User: The target is a redoxin domain-containing protein from Chitinophagaceae.

Target sequence: MKWLMVLLICGIGNSLWAQTPKQDPPYKKNPVLPELEIMQPDNSLLTRNQLKKQATLIMYFSPDCDHCIQQMDEMSKRMNDLKKLQVVMVTYQPMEQLVDFVKKYKLADHSNFKTGRDIKFQLPGFYQIKSLPYFALYDKDFKLITTFESNTKVDKILKAFRK

Starting minibinder: MKDEVRRILAEQKQQAEDYKARHGDTPDAALLQMMYDNIKSAAKMILKGPDGDPKAEASFQEALETQRRMLERLEELAAQQ

Co-folded model of the target and the binder:
Amino acid sequence: MKWLMVLLICGIGNSLWAQTPKQDPPYKKNPVLPELEIMQPDNSLLTRNQLKKQATLIMYFSPDCDHCIQQMDEMSKRMNDLKKLQVVMVTYQPMEQLVDFVKKYKLADHSNFKTGRDIKFQLPGFYQIKSLPYFALYDKDFKLITTFESNTKVDKILKAFRK
Amino acid sequence: MKDEVRRILAEQKQQAEDYKARHGDTPDAALLQMMYDNIKSAAKMILKGPDGDPKAEASFQEALETQRRMLERLEELAAQQ
Repeated sequence: MKWLMVLLICGIGNSLWAQTPKQDPPYKKNPVLPELEIMQPDNSLLTRNQLKKQATLIMYFSPDCDHCIQQMDEMSKRMNDLKKLQVVMVTYQPMEQLVDFVKKYKLADHSNFKTGRDIKFQLPGFYQIKSLPYFALYDKDFKLITTFESNTKVDKILKAFRK
Repeated sequence: MKDEVRRILAEQKQQAEDYKARHGDTPDAALLQMMYDNIKSAAKMILKGPDGDPKAEASFQEALETQRRMLERLEELAAQQ
């Protein structure tokens, strides 16, 4: 135990912190919808093979993040417009928070919305996420169209999709 | 149990804050913050609930396992550079 505190200061920490931001993130090297391991509220796994071949919006979020709540408040006003997208909302937070969030926004009433937990913390590293919410938009063939960082107007998302 | 959970929270909060102070707003700093947020959320079920709640304990153990996996991922990324 005592060496863990000392070693973080002296040298191993410096090596672990040596990041090279000049390499493209994994999502740019492989601009296809990644394989998913998303635990749904019913404790089933959602994988890429279970998604419809449809334009897909990945939204990475936290239920207790103020920006994410503001984003969802705006999206909830535009549910009819969003029906054209398969929306996959993913969080790292515990299932209880996800279930409460799903109930709050009545997401179960909207069949184009899927929600789940990133149980392996897969997506933050894949997208190199710096802030929430984070978006990745894919076409019907699961090829990347664009990403959005932080709060994004629904009209901007829809404009990018319509192409 | 609750005192140990509080100590774990304090340690992880400090680690995430120290990393961000040294490196700034990087993806790794954001990741460590998400790890802390996750364990903090899971810990609330233990700290605010009855002792021995199996759902709360399972949620906390899952959060610890998630952190272990993430640290392995950080080490893998560092070794690739």

Every gain, loss or lack of change described here, like every structure, is computed rather than measured.

What does P27I do to the binder?

Reply: P27I scores below the starting design, so the proline stays. In the binder's second helix, P27 rests against the target's Q128 and K130, while isoleucine keeps only Q128. Farther away, binder S41 rearranges its hydrogen bonds and leaves target P94, binder T66 leaves target F121, and binder K55 gains a salt bridge to target E96. With such scattered changes, the cause is hard to isolate.

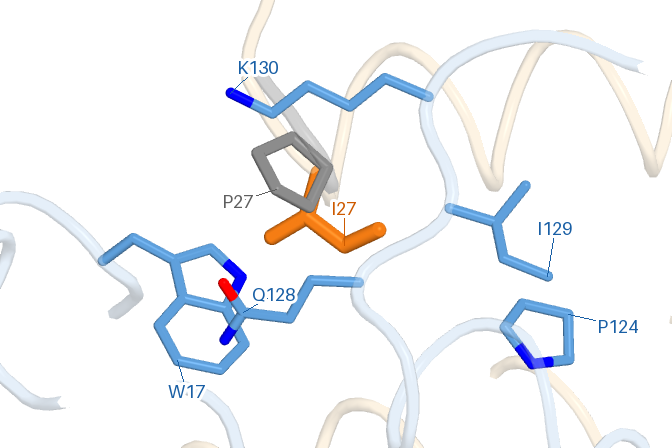
P27I near target P124, Q128, I129 and K130, with the old side chain in gray, the new one in orange and target residues in blue. These views use one predicted model apiece and draw its polar contacts as dashes; only those that persist from model to model count as bonds in the text.

User: What about A30F?

Reply: A30F is predicted to be helpful, giving a new best design so far. Alanine at this second-helix position reaches only target K130, whereas phenylalanine lies along the target loop at I129, K130, S131 and L132. The ring probably covers surface that a methyl group cannot reach. The binder also repositions: its D25 gains a backbone hydrogen bond to target K130, its M34 trades target I129 for L132, and its M70 leaves target F121.

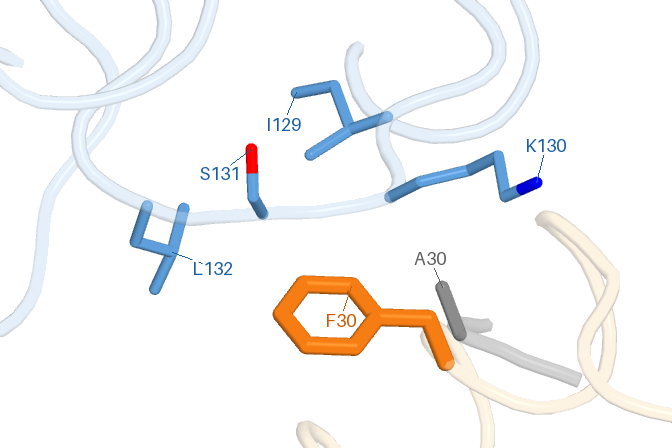
A30F beside target I129, K130, S131 and L132.

User: With F30 in place, how does A42L fare?

Reply: Predicted affinity is higher with A42L, so it is carried forward with A30F. Also in the second helix, A42 only grazes target P94, but leucine sits against it. The binder settles differently, bringing its M45 onto P94 too and taking its D37 off target Y92. Better nonpolar coverage of the proline ring may explain the gain.

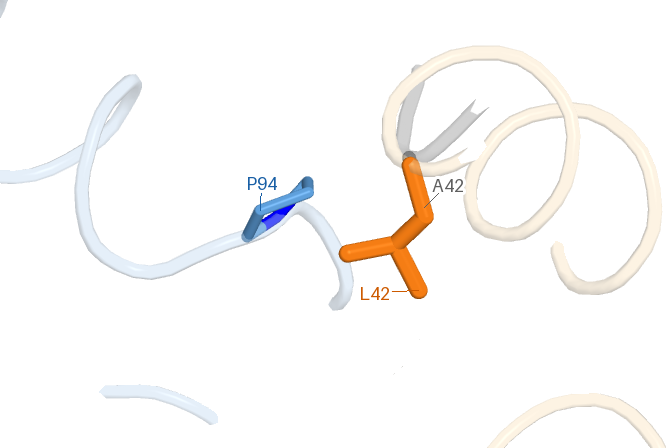
A42L beside target P94.

User: What happens with M34L?

Reply: M34L scores about level with the best design so far and is not adopted. From the second helix, methionine contacts target Y92, P124 and L132. Leucine gives up L132 but holds the others, suggesting that a hydrophobic side chain of similar size is enough.

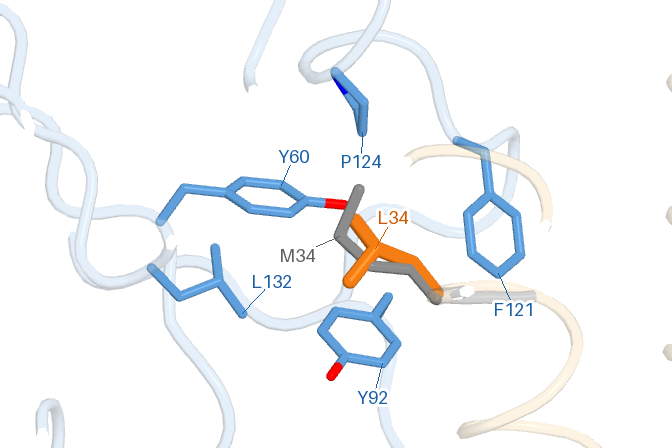
M34L among target Y60, Y92, F121, P124 and L132.

User: And E72D?

Reply: E72D is computed to be neutral, and E72 stays. The mutation shortens an acidic side chain in the third helix, and neither version has a lasting contact with the target.

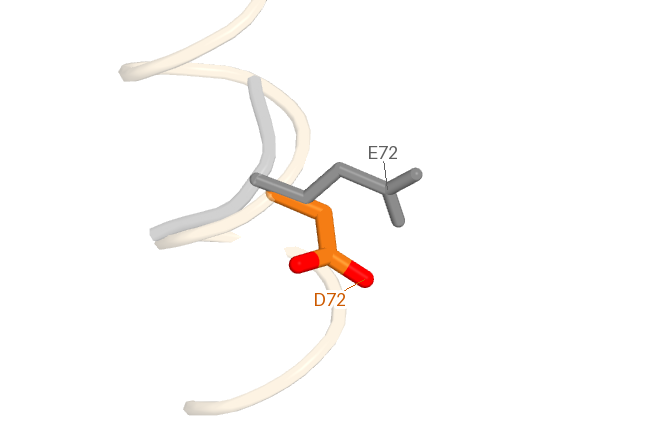
E72D, with no target residue near enough to draw.

User: How does G49A compare?

Reply: G49A is predicted to be harmless but brings no gain, so glycine remains. This binder loop position does not steadily engage the target with or without the added methyl group.

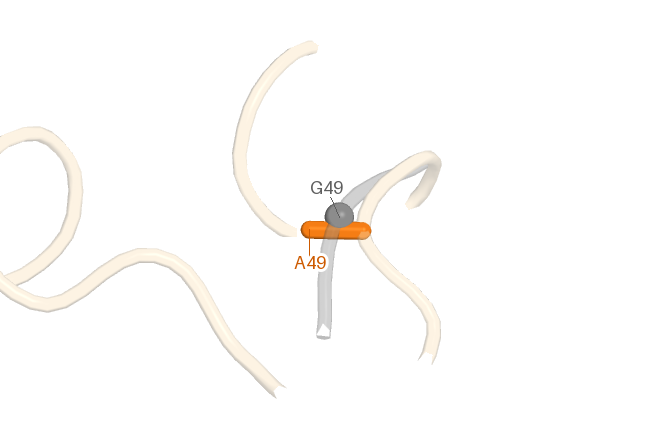
G49A, with no target residue within drawing range.

User: What is the prediction for N38V?

Reply: N38V is expected to hurt and is set aside. Asparagine in the second helix lies against target Y92 and F121, while valine retains only Y92. Binder M34 also loses target L132, although binder D37 gains a hydrogen bond to Y92. Valine is more hydrophobic, but its short, branched shape may be less able to span both aromatic rings.

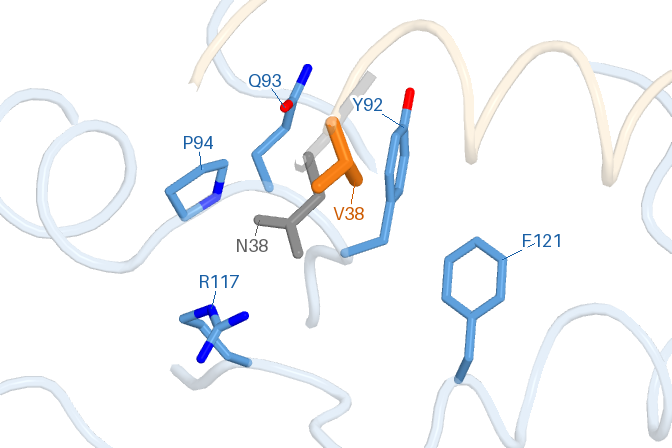
N38V near target Y92, Q93, P94, R117 and F121.

User: What does D25E do?

Reply: D25E leaves predicted affinity about the same, so D25 is retained. The backbone hydrogen bond between this binder loop residue and target K130 gives way to a glancing contact. That bond therefore seems to contribute little.

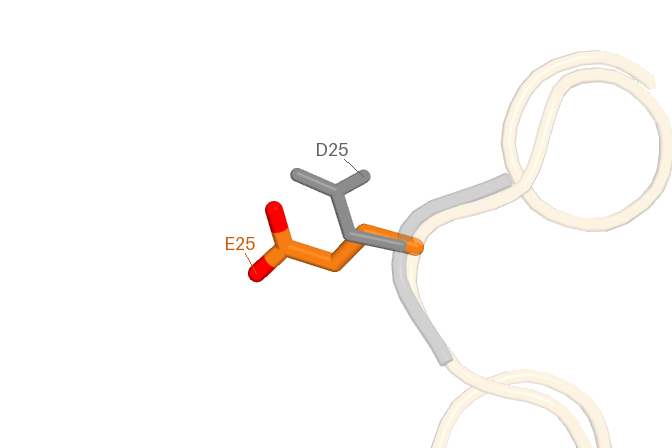
D25E, shown without any target residue close by.

User: And its neighbor, with T26S?

Reply: T26S scores on a par with the best design so far and is not kept. Threonine in this loop just brushes target K130, and the smaller serine has no consistent contact. The backbone hydrogen bond from binder D25 to K130 disappears again, with no evident cost.

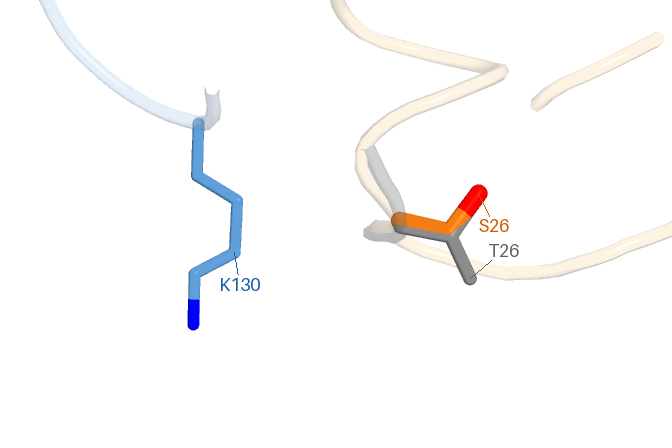
T26S near target K130.

User: How does the design with P27A fare?

Reply: P27A is predicted to be harmless, though no improvement, and proline stays. Alanine keeps target Q128 and loses K130. Isoleucine loses that same contact in the starting design and scores lower, so side-chain bulk may matter more here than touching K130.

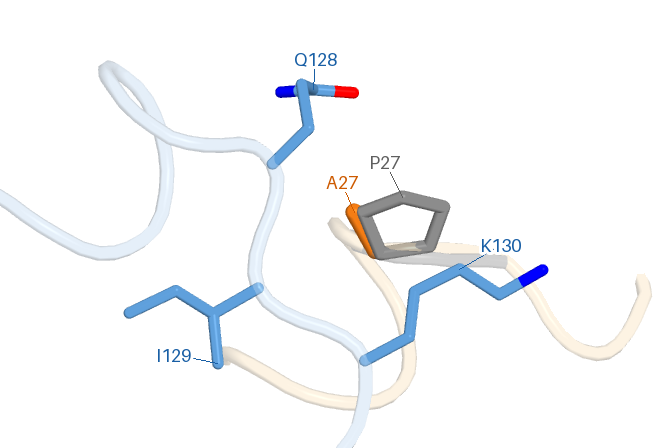
P27A beside target Q128, I129 and K130.

User: What if F30A restores the original alanine?

Reply: F30A scores far below the best design so far, so phenylalanine stays. Alanine retains target K130 but cannot reach I129, S131 or L132, and binder M34 moves from target L132 back to I129. This reversal supports the idea that the ring's coverage of the loop matters, even with L42 present in the binder.

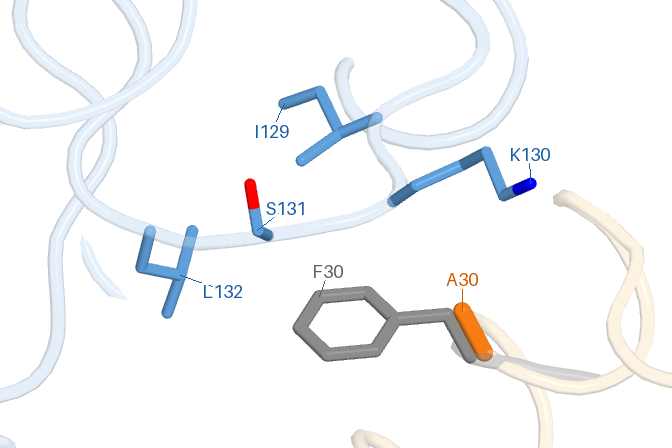
F30A alongside target I129, K130, S131 and L132.

User: What about M34W?

Reply: M34W is computed to be strongly unfavorable and is dropped. Tryptophan keeps target P124 and L132, loses Y92 and adds Y60, F121 and I129, but the binder changes its seating. New contacts join binder M35, N38 and E62 to target Y92, Q93 and R117, respectively. Meanwhile, binder F30 comes away from target I129 and S131, and binder D25 loses its backbone hydrogen bond. Since leucine is tolerated here, the likely problem is that the bulky indole displaces F30 from its place on the loop.

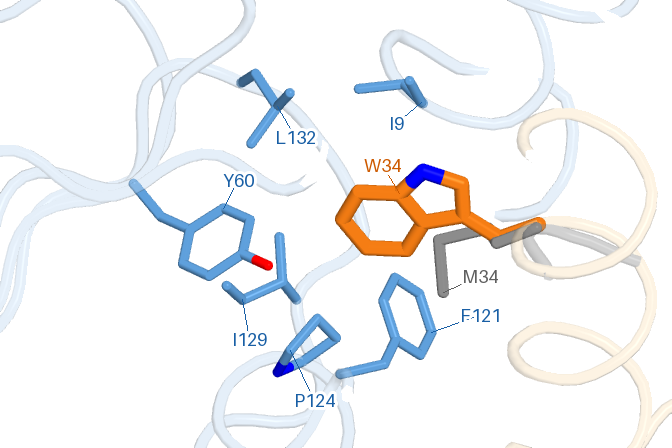
M34W among target Y60, F121, P124, I129 and L132, with the old binder overlaid on the new pose.

User: What comes of D28N?

Reply: Predicted affinity is essentially unchanged by D28N, and aspartate remains. Either residue at this second-helix position only skims target Q128, so the negative charge appears unimportant.

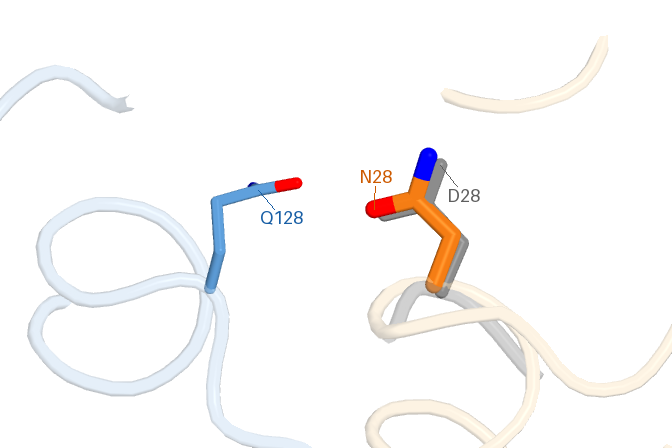
D28N near target Q128.

User: How does F30N compare?

Reply: F30N is predicted to be very harmful and is not adopted. Of the target stretch from I129 to L132, asparagine touches only K130. Binder M34 picks up target I129, and binder D25 loses its backbone hydrogen bond. Like alanine, a small polar amide seems unable to replace the ring's broad nonpolar face.

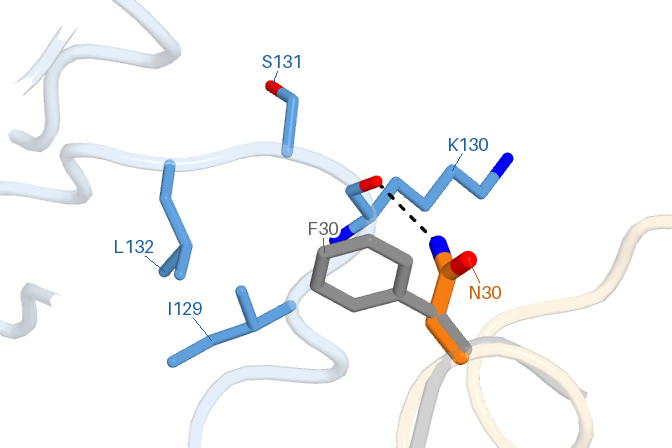
F30N next to target I129, K130, S131 and L132.

User: And P27F?

Reply: Predicted affinity is much lower with P27F, so proline is retained. Phenylalanine keeps target Q128 and K130 and adds P124 and G125. Elsewhere, binder M34 loses target L132, while binder D37 contacts and hydrogen-bonds to target Y92 but approaches target D64, another negative charge. A large residue at position 27 may disturb the fit along the helix by more than its added contacts repay.

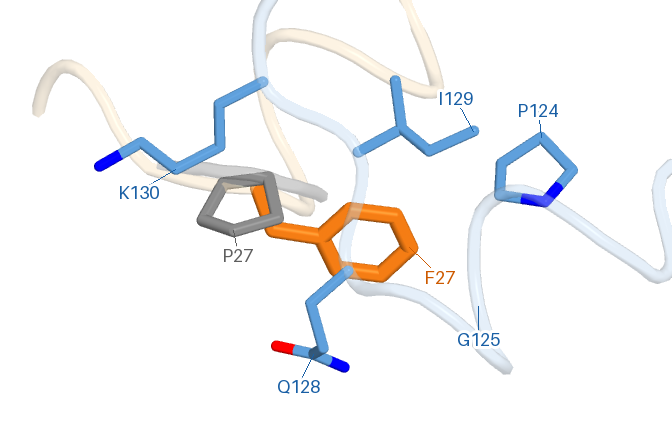
P27F among target P124, G125, Q128, I129 and K130.

User: What does F30Q give?

Reply: F30Q is expected to hurt greatly, and F30 stays. The modelled placement of this design is too uncertain to say what becomes of phenylalanine's contacts with target I129 through L132. The outcome agrees with those for alanine and asparagine, but contacts cannot explain it.

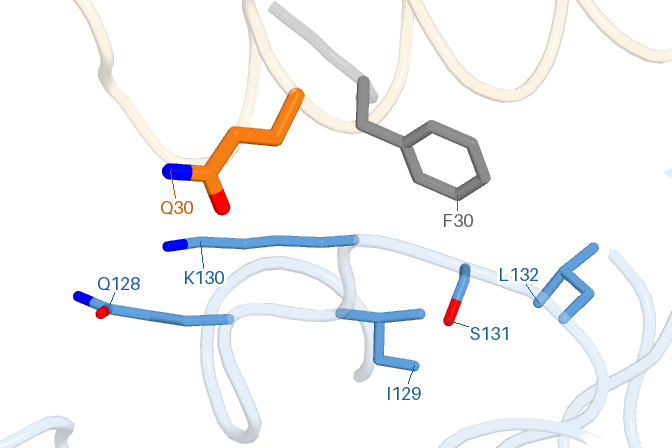
F30Q with target Q128, I129, K130, S131 and L132.

User: How about L42H?

Reply: L42H scores about the same as the best design so far, which keeps its leucine. Histidine also rests on target P94, although binder D25 loses its backbone hydrogen bond to target K130. Position 42 seems to need enough size to reach the proline, rather than a strictly aliphatic side chain.

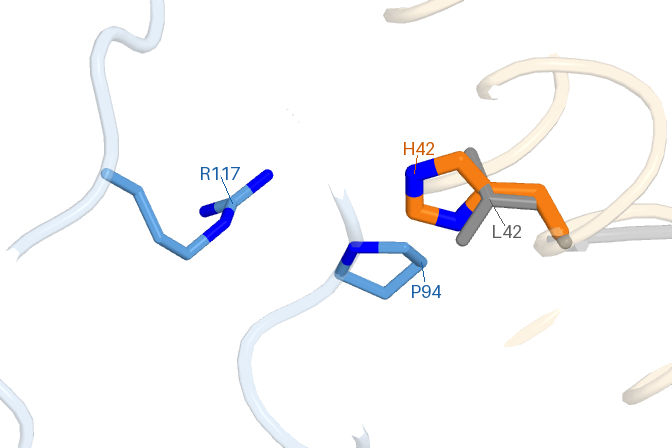
L42H near target P94 and R117.

User: What does P27I do now that the binder carries F30 and L42?

Reply: P27I is computed to be unfavorable here too, and is left out. This time isoleucine keeps both target Q128 and K130, while binder D25 loses its backbone hydrogen bond. Other designs shed that bond without penalty, so the contacts do not account for the drop. With alanine tolerated and phenylalanine very harmful in the predictions, excess bulk is the more consistent inference.

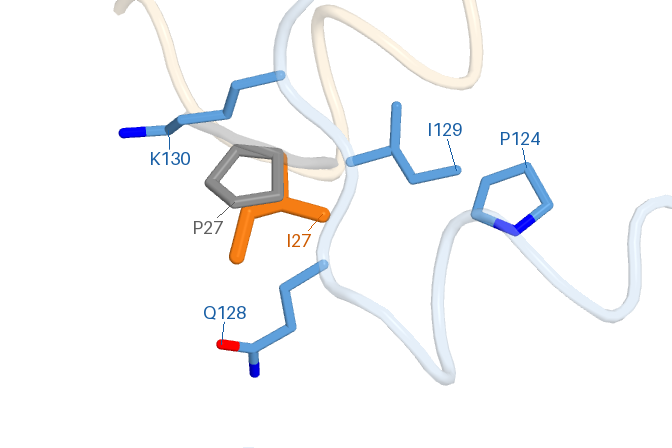
P27I beside target P124, Q128, I129 and K130.

User: Which design is best overall, and what does this target want from a binder?

Reply: The best design carries A30F and A42L. It scores far above the start, and its interface is predicted with confidence.

Final sequence: MKDEVRRILAEQKQQAEDYKARHGDTPDAFLLQMMYDNIKSLAKMILKGPDGDPKAEASFQEALETQRRMLERLEELAAQQ

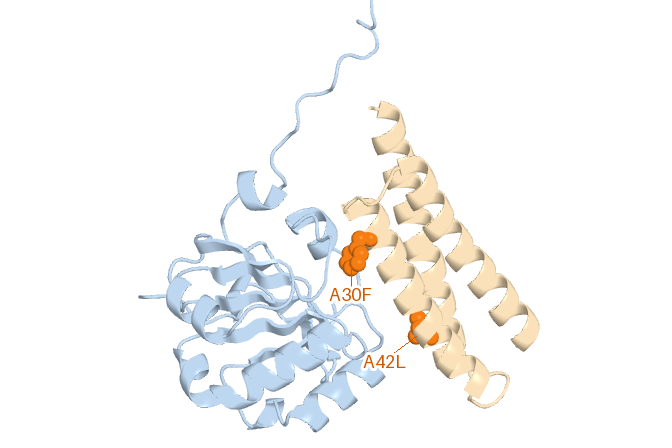
The final complex, with the target in pale blue, the binder in pale orange and the side chains introduced by A30F and A42L as orange spheres.

The predictions favor an interface carried by the binder's second helix. The clearest preference is for a large aromatic side chain, phenylalanine, at position 30, against the target loop from I129 to L132. Position 42 favors enough reach to cover target P94, which leucine and histidine both supply. Position 34 suits a medium hydrophobic residue, methionine or leucine, against target Y92 and P124. Asparagine at 38 spans target Y92 and F121, and position 27 does best with compact proline or alanine beside target Q128.

Other modelled contacts are untested by mutation: binder L31 and M35 meet target F121, binder S41 hydrogen-bonds to target Q93 and Q97, and binder M45 lies against target P94 and E96. Conservative mutations at binder positions 25, 26, 28, 49 and 72 make little predicted difference.

In the binder, the predictions disfavor alanine or polar amides at 30, valine at 38, isoleucine or phenylalanine at 27, and tryptophan at 34. They favor added bulk where a small residue falls short of the target, as at 30 and 42, and disfavor it where it appears to disturb an existing fit.